# A minibinder against the Acetobacter CI repressor

The starting design was a helical minibinder of 94 residues that laid its second and third helices against the CI repressor from Acetobacter. Structures and outcomes alike came from computation, not from the laboratory.

Target: MKEAVVDRAIKLAGGPTELARRLNIKAPSIHSWRKIPPKRVLAVAEITGIAPWELRPDLYPTPKTLTGTLLADPQIQIEGELA

Starting design: SHVDYLLVGIRALEAIKAKTKSPESKQLVQEYIDSIKIVRGVNPDMPSSVAANTMIEFVEGFIEDADDLGDEELKADLENLLDDLKALKAANDQ

Folding the sequences together gives this model.
Amino acid sequence: MKEAVVDRAIKLAGGPTELARRLNIKAPSIHSWRKIPPKRVLAVAEITGIAPWELRPDLYPTPKTLTGTLLADPQIQIEGELA
Amino acid sequence: SHVDYLLVGIRALEAIKAKTKSPESKQLVQEYIDSIKIVRGVNPDMPSSVAANTMIEFVEGFIEDADDLGDEELKADLENLLDDLKALKAANDQ
């Protein structure tokens, strides 16, 4: 049983064949999805405009900047660590 | 118990990348590492049970990619990693 957000992502991409083409994978792979696979979340987000924390909230928490983290600490050392 | 399953996966994939010969396969493994690092970085409070299941989900997808690529050595390395992750999870779940 697919999660509702998976069906929404497929519709926004233009159907399972179009999503598969954009992801460079075979369309039957998408048919078996119950959740967005972890390695596909960011690509699906880019294709569909659905935020990663909406696609997989168990993997991507809502960014703290949306909850006011920028007001508390705009520290840029986090950016250096990601590099 | 406190096992950092995403870091375990990253370290294992770094070792797999080092032994991988094909440039195409090396690049794919690096993309796997990068994807896991992003999740680990944005979700530092992920519970160990969720991290274990997440790492297993990642590797299952990587095996499909290796199979599609026809890289049997990479596929075998990833299947061994999957088995090791499941065994580690079983040991830590008691």

The binder's Val39, Val42, Asn43, Met46 and Thr54 gathered around a target loop bearing Leu59, Tyr60 and Pro61. Binder Phe58 covered the target's Pro38 and Lys39, while binder Glu57, Asp65 and Asp68 paired with basic side chains. Each round mutated the running best, initially this design.

## The polar contacts and the helices behind them

Round 1 changed Asn43 to Tyr, Glu57 to Gln and Asp65 to Glu. Asn43 had hydrogen-bonded to the backbone of target Asp58 and Leu59, and the two acids had paired with target Arg56 and Lys39, respectively. For binding, the combination was predicted to be detrimental. No reliable pose emerged. Losing a compact hydrogen-bonding amide or a negative charge could have mattered, but the effects were inseparable.

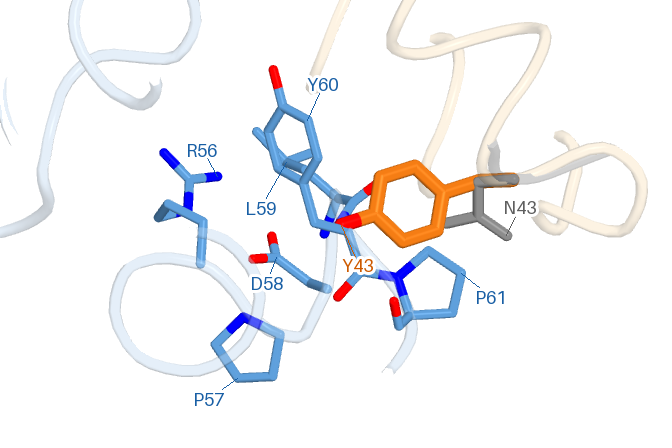
Asn43 to Tyr, overlaid on the earlier pose near target Asp58, Leu59 and Tyr60, with the old side chain gray, the new one orange and target residues blue. Throughout, dashed lines are the polar contacts of just the one model drawn; a bond that most other predictions lack is treated as absent in the text.

Round 2 changed Lys19 to Ile in the first helix, where the lysine had no lasting contact with the target. With this mutation came much tighter predicted binding, and the variant became the running best. Ile19 made no steady contact either, but target Lys39 exchanged partners, leaving binder Phe62 and Asp65 and forming a salt bridge with Glu31. The effect was presumably indirect, perhaps through the packing of the binder's own helices.

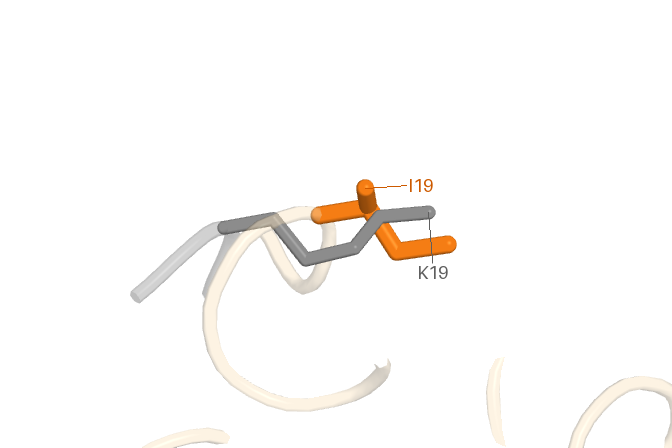
Lys19 to Ile, with no target residue close enough to draw.

Round 3 combined Pro23 to Ala, Val50 to Thr and Phe58 to Trp. Pro23 had lain off the interface, Val50 had grazed target Asp58, and Phe58 had covered target Pro38 and Lys39. In the prediction, the variant performed worse than the running best. Trp58 kept both partners and neighboring residues added some packing, so the contacts did not explain the decline.

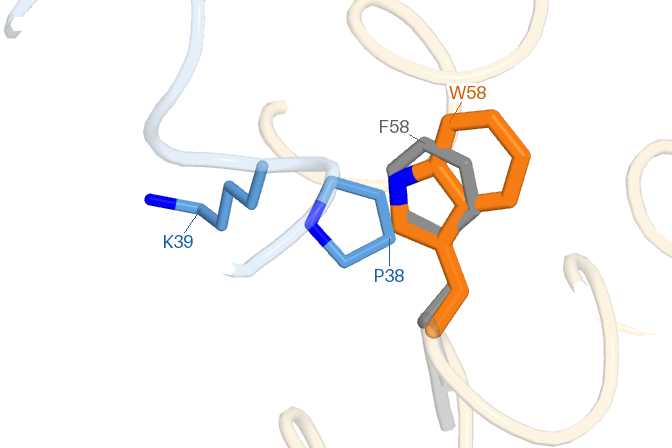
Phe58 to Trp beside target Pro38 and Lys39.

Round 4 changed Glu73 to Asp in the fourth helix, away from the interface. Predicted binding was flat against the running best. Binder Ser35 settled against target Lys39, but the shorter acid itself still had no partner, which probably accounted for the indifference.

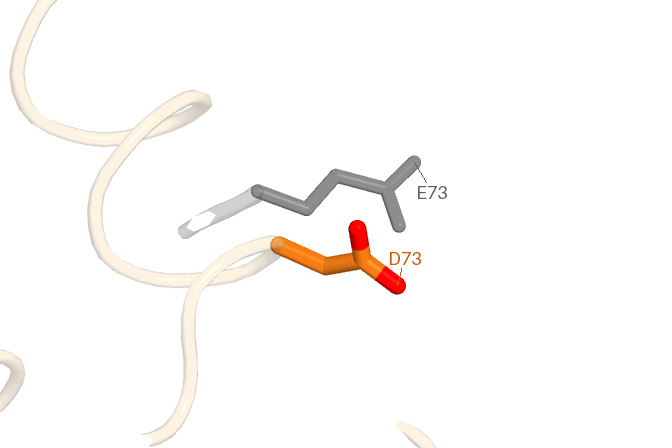
Glu73 to Asp, with no target residue nearby.

Round 5 changed Gln27 to Lys at a second-helix position with no steady target contact. The mutation was expected to leave the binder about equally potent. The added charge found no partner, and Ile19 remained the only mutation carried forward.

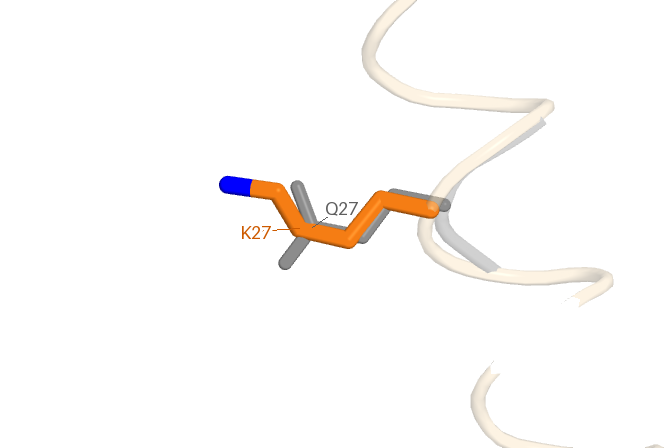
Gln27 to Lys, with no target residue within drawing range.

## Around the target's Pro38, Lys39 and Leu59

Round 6 changed Leu28 to Arg, Tyr32 to Arg and Ser35 to Val. Tyr32 had rested against target Lys39, which the other two had only brushed. The set was predicted to be strongly detrimental to binding, and the complex could not be placed with confidence. Two new positive charges near a target lysine suggested repulsion, although neither was tested alone.

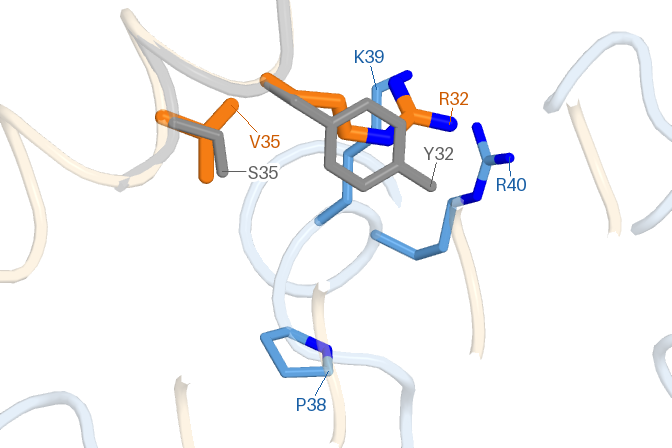
Ser35 to Val and Tyr32 to Arg, overlaid on the earlier pose near target Pro38, Lys39 and Arg40.

Round 7 introduced Val39 to Tyr, Thr54 to Trp and Asp65 to Glu. In the running best, these residues had met target Tyr60, Leu59 and Arg40, respectively, the last through a salt bridge. Much looser binding was predicted. Tyr39 hydrogen-bonded to the backbone of target Leu59 and Trp54 reached target Pro38, but the pose shifted, and the salt bridges at binder positions 31 and 65 disappeared. The large rings may have forced the surfaces out of register.

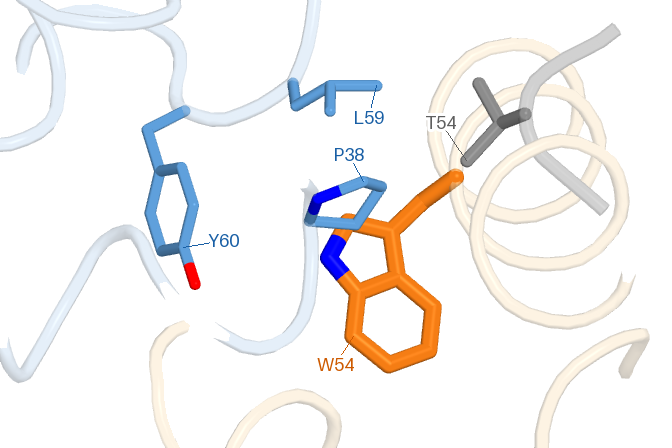
Thr54 to Trp among target Pro38, Leu59 and Tyr60.

Round 8 changed only Tyr32 to Glu, replacing a ring that had lain against target Lys39. The modelled variant performed far worse than the running best. Glu32 did form a salt bridge with that lysine, and binder Asp65 regained one, but binder Glu31 lost its own. A lysine offers a hydrocarbon stem as well as a charged tip, and extra charge pairing apparently could not replace the aromatic cover.

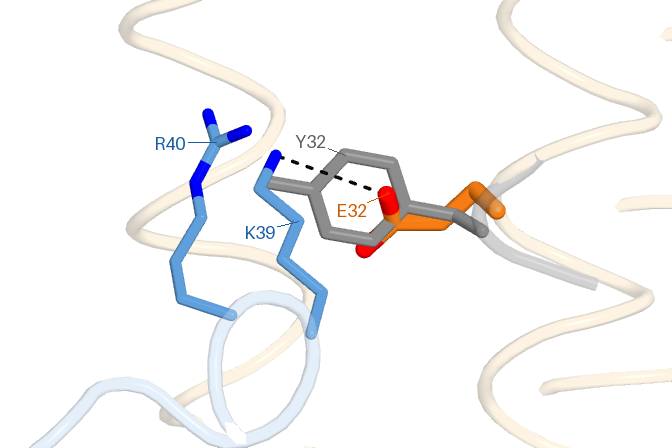
Tyr32 to Glu beside target Lys39 and Arg40.

Round 9 changed Phe58 to Met, removing the ring that had spanned target Pro38 and Lys39. Computed binding was sharply down against the running best. Met58 held the proline but no longer the lysine, and binder Asp68 lost its packing against target Lys26. A flexible, narrow side chain probably covered this patch less well than a flat ring.

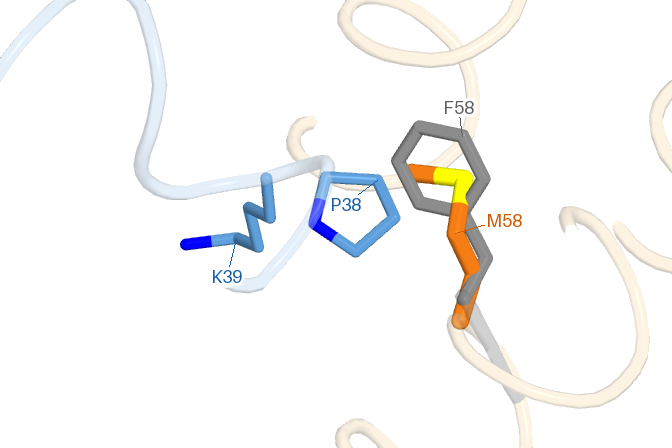
Phe58 to Met beside target Pro38 and Lys39.

Round 10 changed Val39 to Leu, where the valine had leaned on target Tyr60. The mutation was expected to leave potency about level with the running best, and it was not kept. Leu39 also reached target Leu59, but binder Ile38 left target Leu42, and Asn43 lost its hydrogen bond to target Asp58. Gains and losses seemed to cancel.

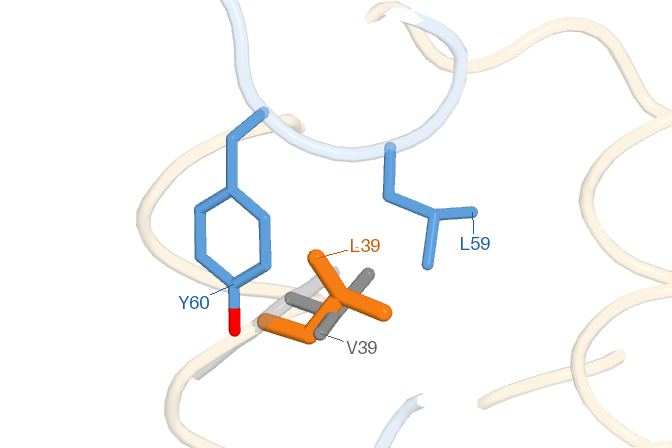
Val39 to Leu against target Leu59 and Tyr60.

Round 11 combined Val42 to Ala, Phe58 to Ser and Asp68 to Lys. The original residues had contacted the target at Tyr60, at Pro38 and Lys39, and through a salt bridge at Lys26, respectively. For binding, this was predicted to be severely detrimental. No dependable pose was found, plausibly because two hydrophobic contacts shrank while an attractive charge was reversed.

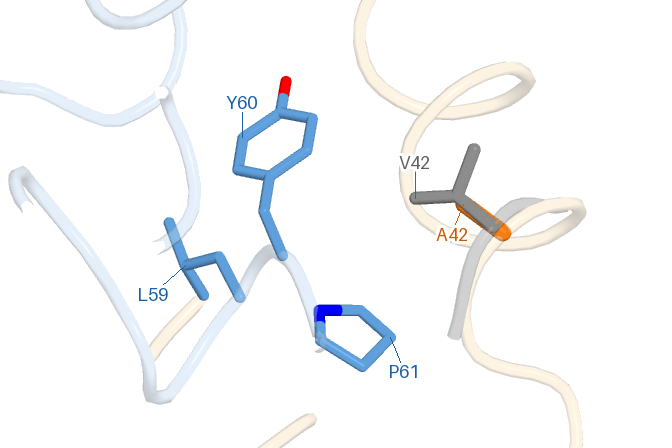
Val42 to Ala, overlaid on the earlier pose near target Leu59, Tyr60 and Pro61.

## The binder's third helix and its neighbors

Round 12 introduced Ser49 to Asp, Thr54 to Ala and Phe58 to Trp. Ser49 had had no steady partner, Thr54 had rested on target Leu59, and Phe58 on target Pro38 and Lys39. Tighter binding was predicted, and all three mutations joined Ile19 in the new running best.

Asp49 stayed off the interface, Ala54 only skimmed the target, and Trp58 kept the partners of the old ring. Binder Ser35, Val39 and Val50 now packed against target Lys39, Leu59 and Asp58, respectively. The smaller residue at 54 may have let the surfaces settle around the larger ring. Because Trp58 had also appeared in the weaker round 3 variant, the credit belonged to the combination.

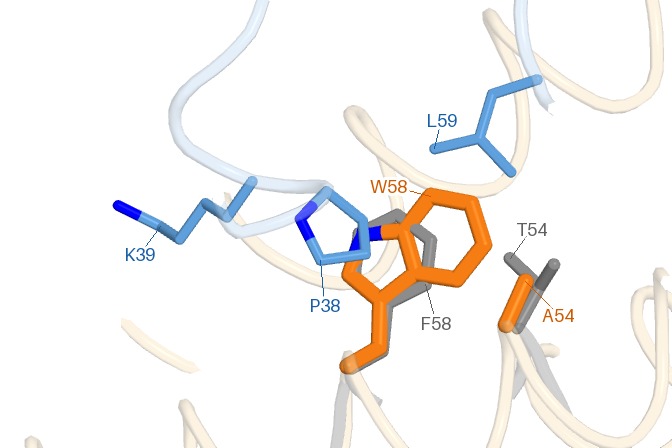
Phe58 to Trp and Thr54 to Ala near target Pro38, Lys39 and Leu59.

Round 13 changed Glu31 to Phe, Glu64 to Gln and Asp65 to Glu. Glu31 and Asp65 had formed salt bridges with target Lys39 and Arg40, while Glu64 had grazed target Ser29. The variant was predicted to perform far worse than the running best, and its pose was uncertain. Removing two acids and lengthening another probably spoiled the match to this basic surface.

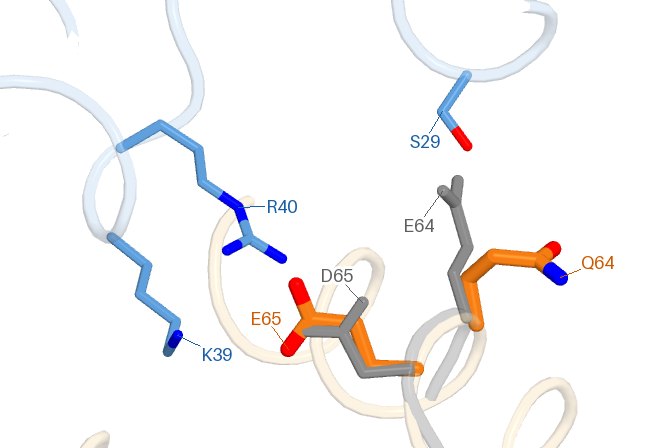
Asp65 to Glu and Glu64 to Gln, overlaid on the earlier pose near target Ser29, Lys39 and Arg40.

Round 14 changed Val50 to Asn, where the valine had packed against target Asp58. Predicted binding stayed flat, and the running best stood. Asn50 scarcely reached the aspartate, suggesting that this contact contributed little.

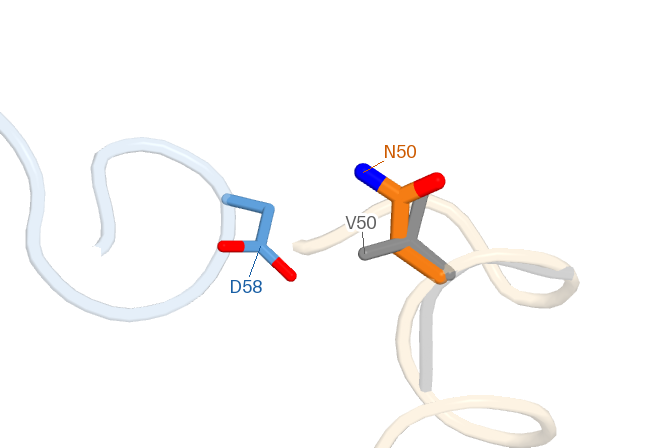
Val50 to Asn beside target Asp58.

Round 15 changed Ala54 to Lys. The alanine had sat in light contact with target Pro38 and Leu59. The mutation was expected to render the binder far less potent, and no credible pose remained. A long, charged side chain was probably hard to accommodate between these nonpolar residues.

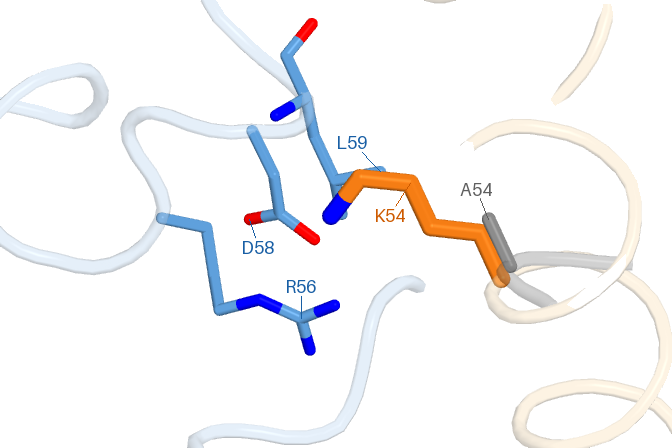
Ala54 to Lys, overlaid on the earlier pose near target Arg56, Asp58 and Leu59.

Round 16 changed Val50 to Lys, again at the contact with target Asp58. For binding, the mutation was predicted to be neutral, and it was not retained. Lys50 formed no salt bridge with the nearby acid, although binder Glu64 gained a hydrogen bond to target Ser29. Position 50 again appeared tolerant.

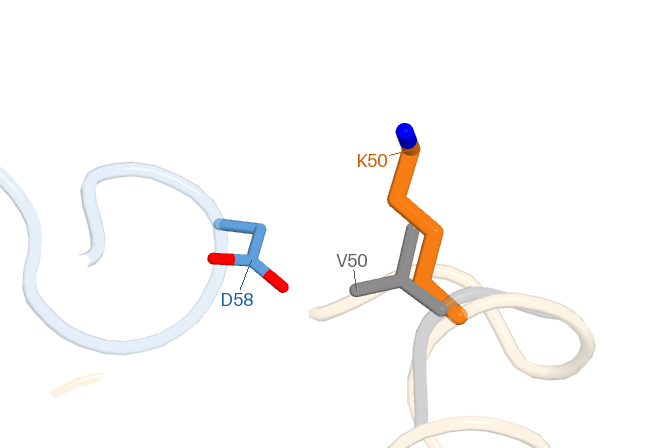
Val50 to Lys near target Asp58.

Round 17 introduced Val39 to Leu, Val42 to Ile and Asp68 to Tyr. Both valines had touched target Tyr60, Val39 also meeting Leu59, and Asp68 had paired with target Lys26. The prediction was much looser binding. The new residues kept their packing partners, but the salt bridge vanished. Binder Ile38 and Asn43 lost the same contacts as in round 10, when Leu39 alone had been tolerated. Suspicion therefore fell on the missing charge or on crowding from two enlarged neighbors.

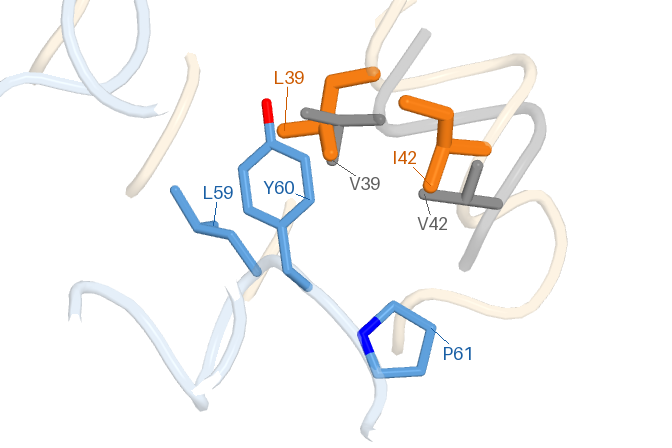
Val42 to Ile and Val39 to Leu beside target Leu59, Tyr60 and Pro61.

## The interface as a whole

The best design overall came from round 12 and carried Ile19, Asp49, Ala54 and Trp58. Its interface was modelled with confidence, and its predicted binding was far better than that of the starting design.

Final design: SHVDYLLVGIRALEAIKAITKSPESKQLVQEYIDSIKIVRGVNPDMPSDVAANAMIEWVEGFIEDADDLGDEELKADLENLLDDLKALKAANDQ

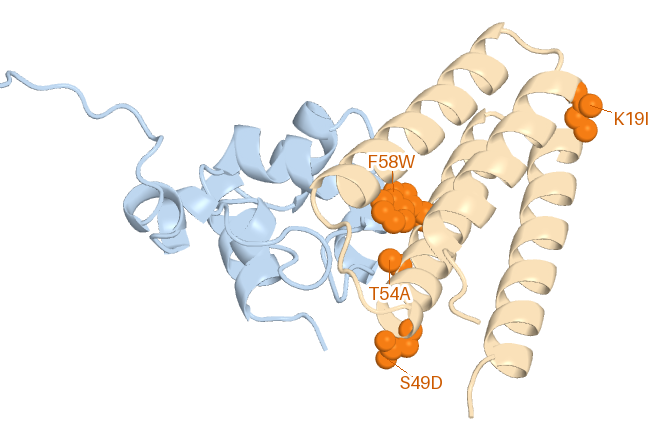
The final complex, with the target pale blue, the binder pale orange and side chains that differ from the start shown as orange spheres.

The predictions favored aromatic rings at binder positions 32 and 58, both against target Lys39, with the latter also covering Pro38. Along the target's Leu59 to Pro61 loop, they favored modest hydrophobic residues at binder positions 39 and 42, a backbone-bonding Asn43 and a small residue at 54. Binder Ile38 and Met46 completed the packing but were never varied. Acids at binder positions 31, 57, 65 and 68 met target Lys39, Lys35 and Arg56, Arg40, and Lys26, respectively, though each was only mutated in company. Away from the interface, isoleucine was strongly preferred to lysine at binder position 19.

The predictions disfavored giving up either ring, even for a salt bridge, and placing a bulky or charged residue at 54. Combinations that removed the acids or set positive charges against the target's lysines also fared poorly.